Side-chain substitutions in a minibinder against a gammaproteobacterial acetyltransferase

The starting design is a 70-residue minibinder whose three helices sit against the N-terminal helix and adjoining loops of its target, an acetyltransferase of the isoleucine patch superfamily from Gammaproteobacteria. All structures and binding outcomes here are computed, with no measured affinity behind them.

Target sequence: MLNKKVLWMFRALLYKSFFGRFGMLSYIGKPLYLLNVKNVFIGSRVRLYPGARIETFDSGTIHIGNNVSVGQCLHIISGVGINVGDDVTVSANVFISDVEHQYEGIGVHIMEQPLTKAEVVVGENSFLGYGCVIRAGTVLGRHCIVGANSVVKGVFPDYCVIAGNPAKIIKQYNAVTNTWDRFKG

Starting design: MEGLTEKDKEDLREFRRLMKAVFKRLGFKKLPSDEELLIVFAEGVRIARKEDPDAQMSPYIAEIFKPYQN

Modelled complex:
């Protein structure tokens, strides 16, 4: 029986001409959907498991750094800019988007209302839990931990645990004590 | 080429040949370099042999290029 990661690495070599960048020793399992991936820049030693949907439109770009692990069925959409830093772990079924439809126009079909676009940044060595949603405009600092099934919007500092819907900081690293303390608000 | 058997070196030559032929057939402007192909091939050997020390690369080459065979 063939080791699938070898096949996935060979697939990434073939994809190198389709993507803006696909770095060395990266691999990708069979994706479900790819759109405008010339604007997608993937670093080295990136591990993308099967089922990815990777889309850009307008001026959108997606940058994924080095040594990033991505579980099954990532859905990532960019209309302006998404940056995933080095050493990030993305669990399965994560959704990341830097666009949302406006909804405020009364009597106007939602799909006819304009997009709000706001860049997304996931800081290095962060962990995105299973099934979480990273909404437009979210900025996570370094070493942020997003709990499973959380819905995240906003700017979060380095070294915090973020969970819930809407997601909030529940722990923060205390460099004086070298502990992850409950966040009291 | 460190750590590659003579059979591995034969398979690497075939891997390079097929990869370049497929890129040309599909009209891609930029090909992976011979050095990039060596690095990825050698890592493939390492990964395969971690689970099966006797693994050979020819079945992997056959499988990945299967959609492009006439």
């Amino acid at each position: 029986m063939l080791n699938k990661k070898v096949l996935w690495m060979f697939r990434a070599l073939l994809y190198k001409s389709f993507f803006g960048r696909f770095g060395m020793l990266s691999y990708i399992g069979k994706p479900l959907y790819l759109l405008n991936v010339k604007n997608v820049f993937i670093g080295s030693r990136v591990r993308l498991y099967p089922g990815a949907r990777i889309e850009t439109f307008d001026s959108g770009t997606i940058h994924i750094g080095n040594n990033v692990s991505v579980g099954q069925c990532l859905h990532i959409i960019s209309g302006v800019g998404i940056n995933v830093g080095d050493d990030v772990t993305v669990s399965a079924n994560v959704f990341i988007s830097d666009v949302e439809h406006q909804y405020e126009g009364i009597g106007v079909h939602i799909m006819e209302q304009p997009l709000t676009k706001a860049e997304v940044v996931v800081g290095e060595n962060s962990f995105l839990g299973y099934g979480c949603v990273i909404r437009a405009g979210t900025v996570l600092g370094r070493h942020c931990i997003v709990g499973a099934n959380s819905v995240v919007k906003g700017v979060f500092p380095d070294y915090c645990v973020i969970a819930g819907n809407p997601a909030k900081i529940i722990k923060q690293y205390n460099a004086v004590t070298n502990t992850w303390d409950r966040f009291k608000g | 080429m460190e750590g590659l058997t003579e059979k591995d070196k034969e398979d690497l030559r075939e891997f390079r040949r097929l990869m370049k032929a497929v890129f040309k057939r599909l009209g891609f402007k930029k090909l992976p370099s011979d050095e990039e192909l060596l690095i990825v091939f050698a890592e493939g050997v390492r990964i395969a042999r971690k689970e099966d020390p006797d693994a050979q690369m020819s079945p992997y080459i056959a499988e990945i290029f299967k959609p492009y065979q006439n």

From binder helix 1, Phe15, Met19 and Phe23 cover target Phe10, Leu13 and Leu14, and the following loop lays Phe28 against target Ser17 and Phe18. Helix 2 sets Ile39, Val40, Glu43 and Ile47 along target Val6, Met9, Phe10, Leu13, Met24 and Leu25, while its Glu36 pairs with target Lys16. Helix 3 brings Tyr60 and Glu63 to the target's N-terminus, and Ile64 to target Phe10 and Leu14. Each variant is compared with the working design, meaning the best one so far.

1. E36Q removes the charge from binder Glu36, which forms a salt bridge with target Lys16 and touches target Met24. The predicted binding call is a large loss. The variant cannot be placed reliably on the target. An amide keeps the shape of glutamate, so the carboxylate itself probably matters.

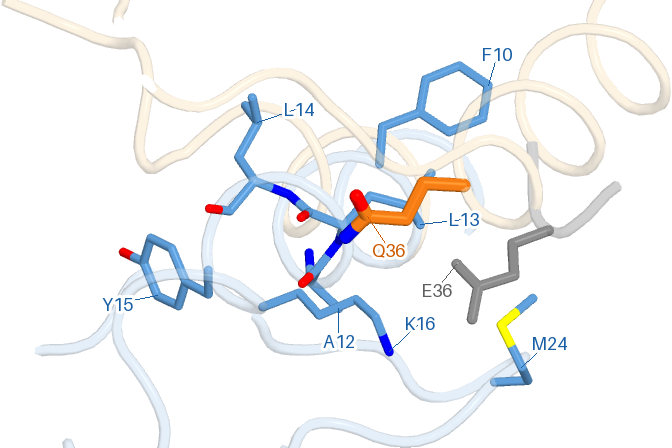
E36Q laid onto the earlier pose near target Leu13, Lys16 and Met24, with the old side chain gray, the new one orange and target residues blue. Here and below, any dashes link polar atoms that lie close in one sampled model; the text goes by what most predictions agree on, which may be fewer bonds.

2. Y60S shrinks Tyr60 of binder helix 3, which contacts target Leu2, Asn3, Val6 and Leu7 and hydrogen-bonds to the Asn3 backbone. Our model estimates that binding is greatly diminished. No dependable pose emerges. Serine keeps a hydroxyl, but presumably lacks the reach and surface of the ring.

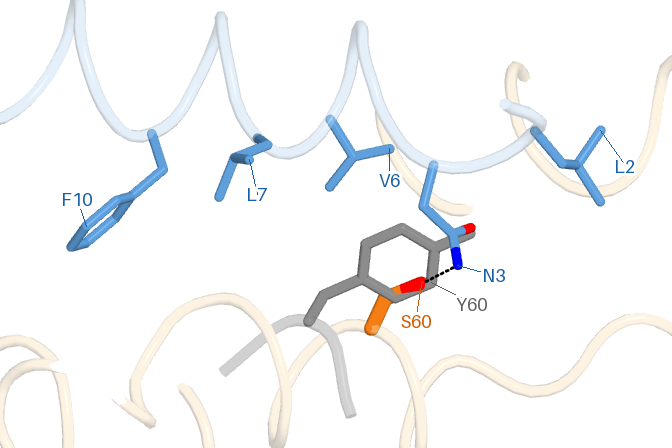
Y60S beside target Leu2, Asn3, Val6 and Leu7.

3. Y60V offers those same N-terminal target residues a small, branched hydrophobe instead of tyrosine. As modeled, it appears to impair binding severely. The placement is again uncertain, suggesting that nonpolar character alone cannot replace the ring.

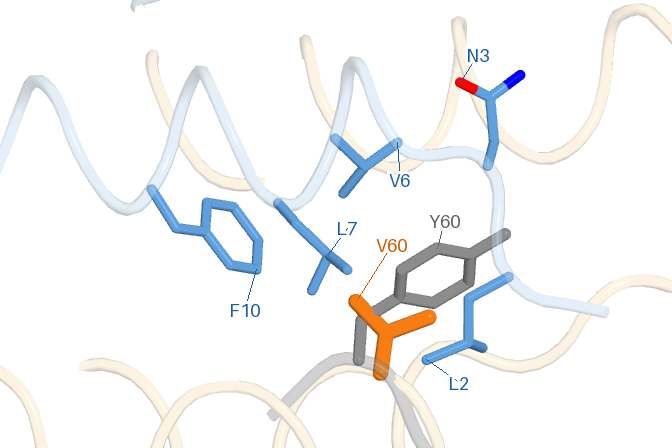
Y60V superimposed on the earlier pose, with target Leu2, Asn3, Val6 and Leu7.

4. Y60L puts a longer aliphatic side chain where Tyr60 meets the target's N-terminus. It likely disfavors complex formation, and by a wide computed margin. With no trustworthy structure to inspect, we can only infer that this site prefers tyrosine's combination of a flat ring and a hydrogen-bonding tip.

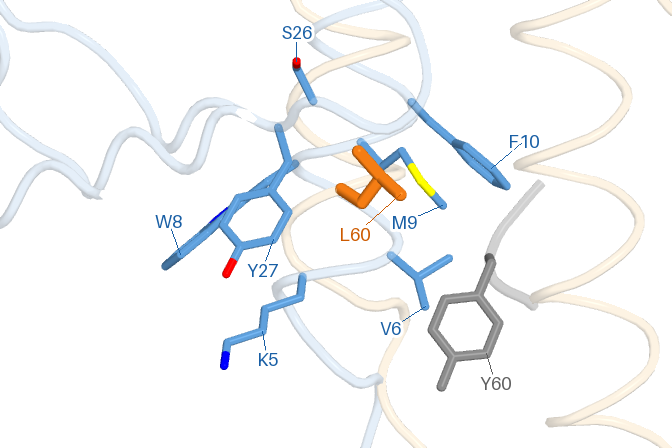
Y60L laid onto the earlier pose, with target Val6, Trp8, Met9 and Phe10.

5. K30Q neutralizes binder Lys30, a loop residue with no persistent target contact. The prediction is that it seems to help binding greatly, and it enters the working design. The Gln30 backbone hydrogen-bonds to target Ser17, while binder Ile64 gains target Arg11 and binder Tyr68 gains target Leu14. Because the new bond uses the backbone, the side chain probably acts indirectly. Shedding a positive charge may ease the approach to a target helix bearing Arg11 and Lys16.

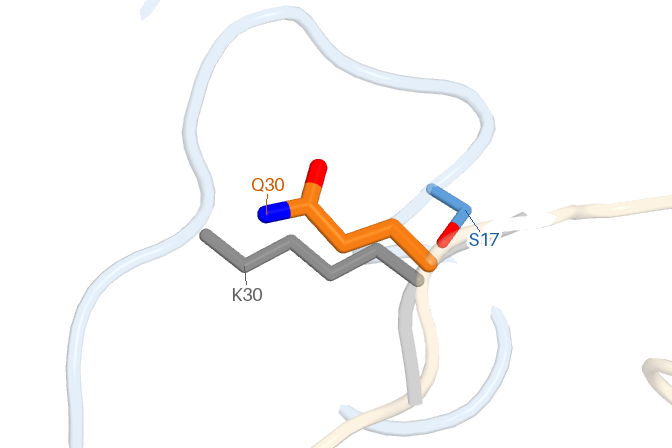
K30Q beside target Ser17.

6. I47W enlarges Ile47 of binder helix 2, which rests on target Val6. The computed call is a heavy loss of binding. No convincing complex is found, possibly because the indole is too bulky for the space isoleucine fills.

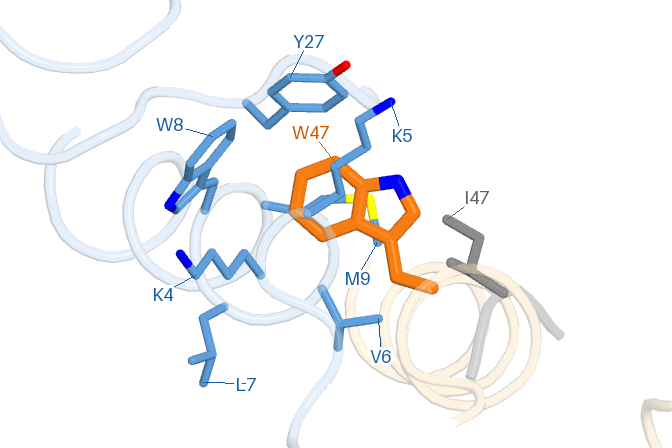
I47W overlaid on the earlier pose near target Lys5, Val6 and Met9.

7. F65L trims Phe65 of binder helix 3, which touches target Leu14 in the working design. Our model estimates sharply reduced binding. Leu65 makes no lasting contact with the target. The shorter side chain probably falls short of Leu14, and the ring may also have supported the binder's own fold.

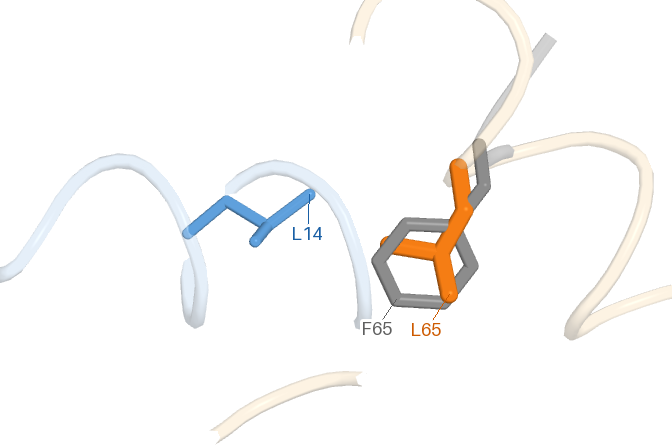
F65L beside target Leu14.

8. F15Y adds a hydroxyl to Phe15 of binder helix 1, which lies against target Phe10 and Leu13. In the model, this appears to weaken binding drastically. The binder has no well-defined position afterward. A plausible cause is the cost of burying a hydroxyl among nonpolar groups without a hydrogen-bond partner.

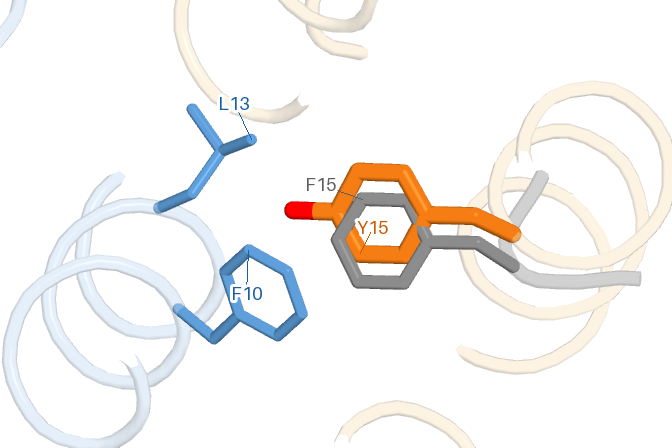
F15Y with target Phe10 and Leu13.

9. F23H puts a smaller, polar ring at Phe23 of binder helix 1, which contacts target Leu14 and Ser17. By prediction it likely favors complex formation, and it is carried forward with K30Q. His23 stays against Ser17 and now hydrogen-bonds to it, although it leaves Leu14 and binder Glu63 loses target Leu2. Giving the serine a polar partner seems to outweigh the lost packing.

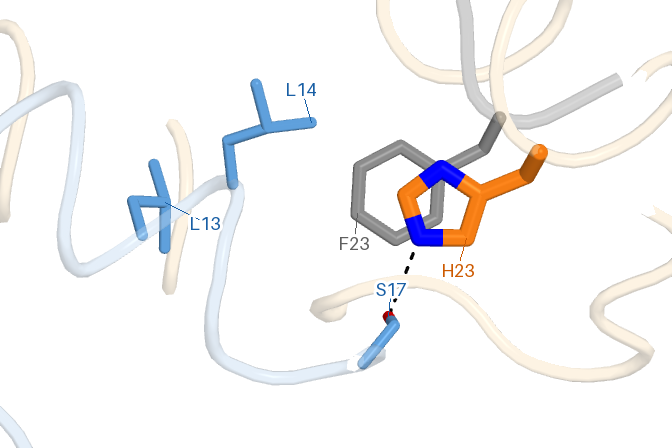
F23H with target Leu13, Leu14 and Ser17.

10. F28L replaces the ring of binder loop residue Phe28, which covers target Ser17 and Phe18. The computed verdict is that it seems to matter little for binding, so the working design keeps Phe28. Leu28 holds Phe18 but not Ser17, and binder Met19 loses target Leu13. A hydrophobic contact with Phe18 may be enough here, aromatic or otherwise.

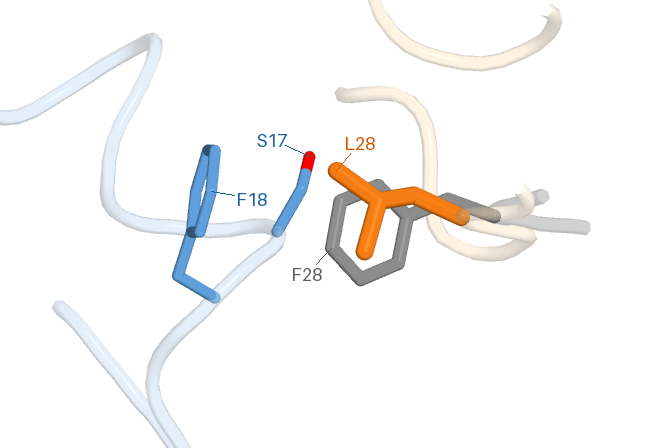
F28L with target Ser17 and Phe18.

11. I64F introduces a ring at Ile64 of binder helix 3, currently in contact with target Leu7, Phe10 and Arg11. The predicted binding call is a gain, and Phe64 joins the working design. It keeps Phe10 and Arg11 but not Leu7. In binder helix 1, Val22, His23 and Leu26 take over target Leu14 from Met19. His23 stops packing against target Ser17 but keeps its hydrogen bond, and Leu26 leaves target Phe18. The benefit may come from this reseating around Leu14 as much as from the ring's own contacts.

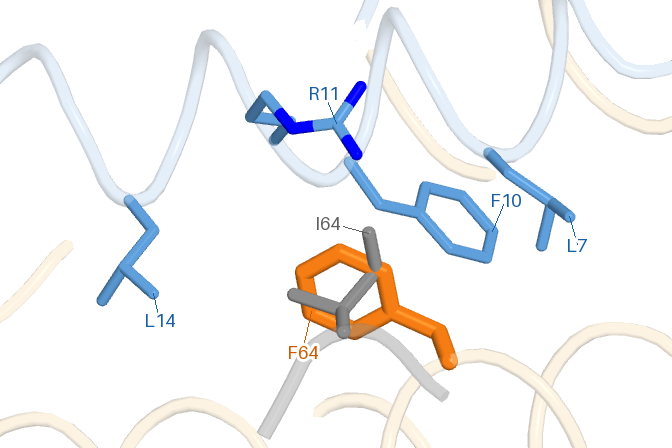
I64F with target Leu7, Phe10, Arg11 and Leu14.

12. F64M exchanges that ring, set against target Phe10 and Arg11, for a flexible thioether chain. Our model estimates that binding is diminished. Met64 retains only Phe10, and binder Val22, His23 and Leu26 hand target Leu14 back to Met19. Target Ser17 regains packing from binder His23 and the backbone bond from Gln30, apparently without making up the difference. This reversal supports the idea that a rigid ring at position 64 helps seat helix 1.

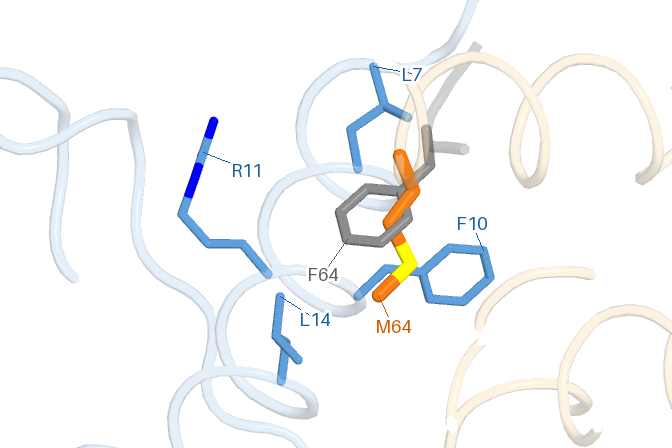
F64M with target Leu7, Phe10, Arg11 and Leu14.

13. V40K places a long, charged side chain at Val40 of binder helix 2, nestled among target Met9, Phe10 and Leu13. The modeled substitution appears to impair binding severely. Lys40 keeps Met9 and Leu13 but loses Phe10. Among other shifts, binder His23 moves its hydrogen bond from target Ser17 to the Leu13 backbone, and binder Glu36 trades target Met24 for Leu13. Burying a charge in this nonpolar patch is the likely penalty.

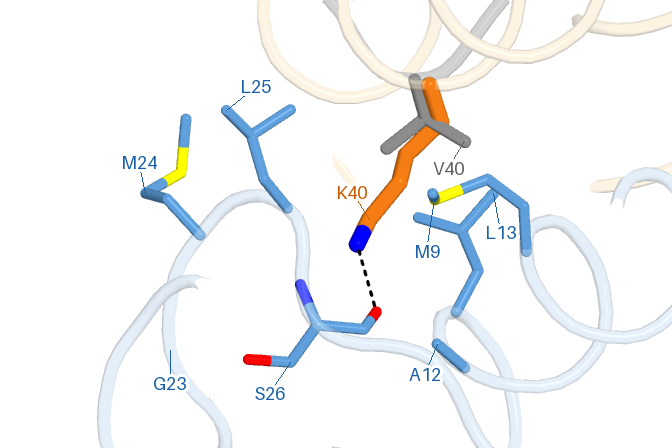
V40K with target Met9, Leu13, Met24 and Leu25.

14. E36M makes binder Glu36 hydrophobic; in the working design it touches target Met24 and shows no salt bridge. The change is predicted to disfavor complex formation strongly. As with glutamine, no reliable pose results. Both neutral replacements point to a role for the charge, perhaps a longer-range attraction to target Lys16, but the Met24 contact alone does not explain the loss.

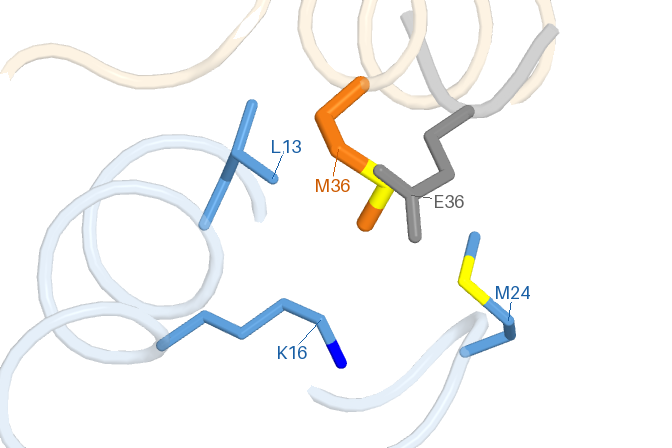
E36M with target Leu13, Lys16 and Met24.

15. Y60A cuts binder Tyr60, still spanning target Leu2, Asn3, Val6 and Leu7, down to a methyl group. The prediction is that it seems to hurt binding. Ala60 touches only Val6, and binder Ile47 loses target Asn3 and Val6. However, binder Met57 gains target Val6 and Phe10, and binder Met19 also reaches Phe10. This compensation may explain why the loss is milder than for other Tyr60 substitutions, though those start from a different working design.

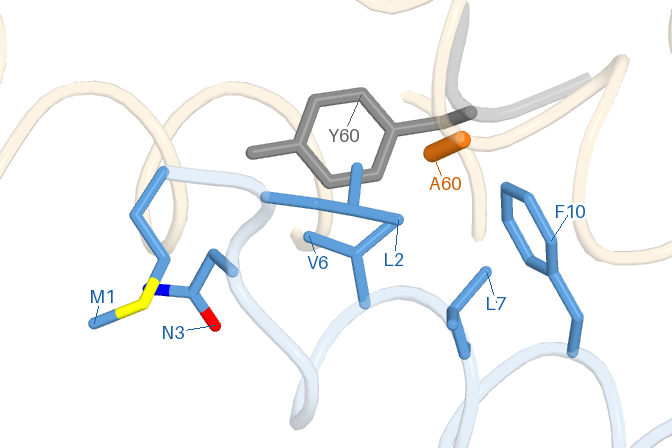
Y60A with target Leu2, Asn3, Val6, Leu7 and Phe10.

The best design overall carries F23H/K30Q/I64F. It is predicted to bind far better than the start, and its interface is modeled with confidence.

Final design: MEGLTEKDKEDLREFRRLMKAVHKRLGFKQLPSDEELLIVFAEGVRIARKEDPDAQMSPYIAEFFKPYQN

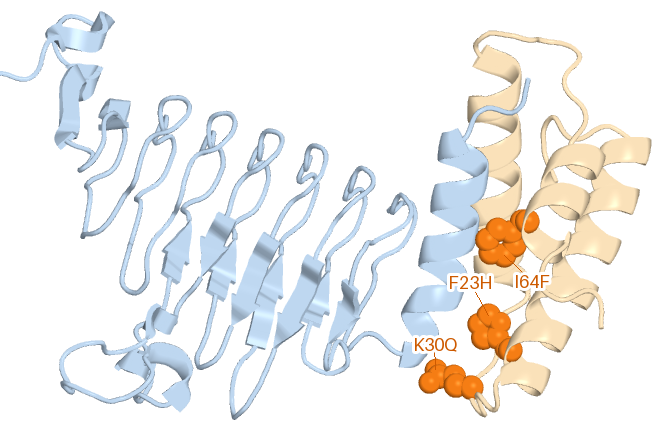
The final complex, with the target pale blue, the binder pale orange and the F23H/K30Q/I64F side chains as orange spheres.

For this target, the predictions favor a binder that covers the nonpolar face of the N-terminal helix with well-fitted side chains. Binder Tyr60 supplies a ring and a hydrogen bond near target Asn3. Phenylalanines at binder positions 15, 64 and 65 meet target Phe10, Arg11, Leu13 and Leu14, while compact hydrophobes at 40 and 47 suit target Met9 and Val6. Binder position 28 accepts either phenylalanine or leucine.

Toward target Lys16 and Ser17, the predictions favor polar chemistry on the binder: an acid at 36, a hydrogen-bonding histidine at 23, and glutamine over lysine at 30. They disfavor a hydroxyl at 15, a positive charge at 40, tryptophan's bulk at 47, a neutral residue at 36, and removal of the rings at 60, 64 or 65.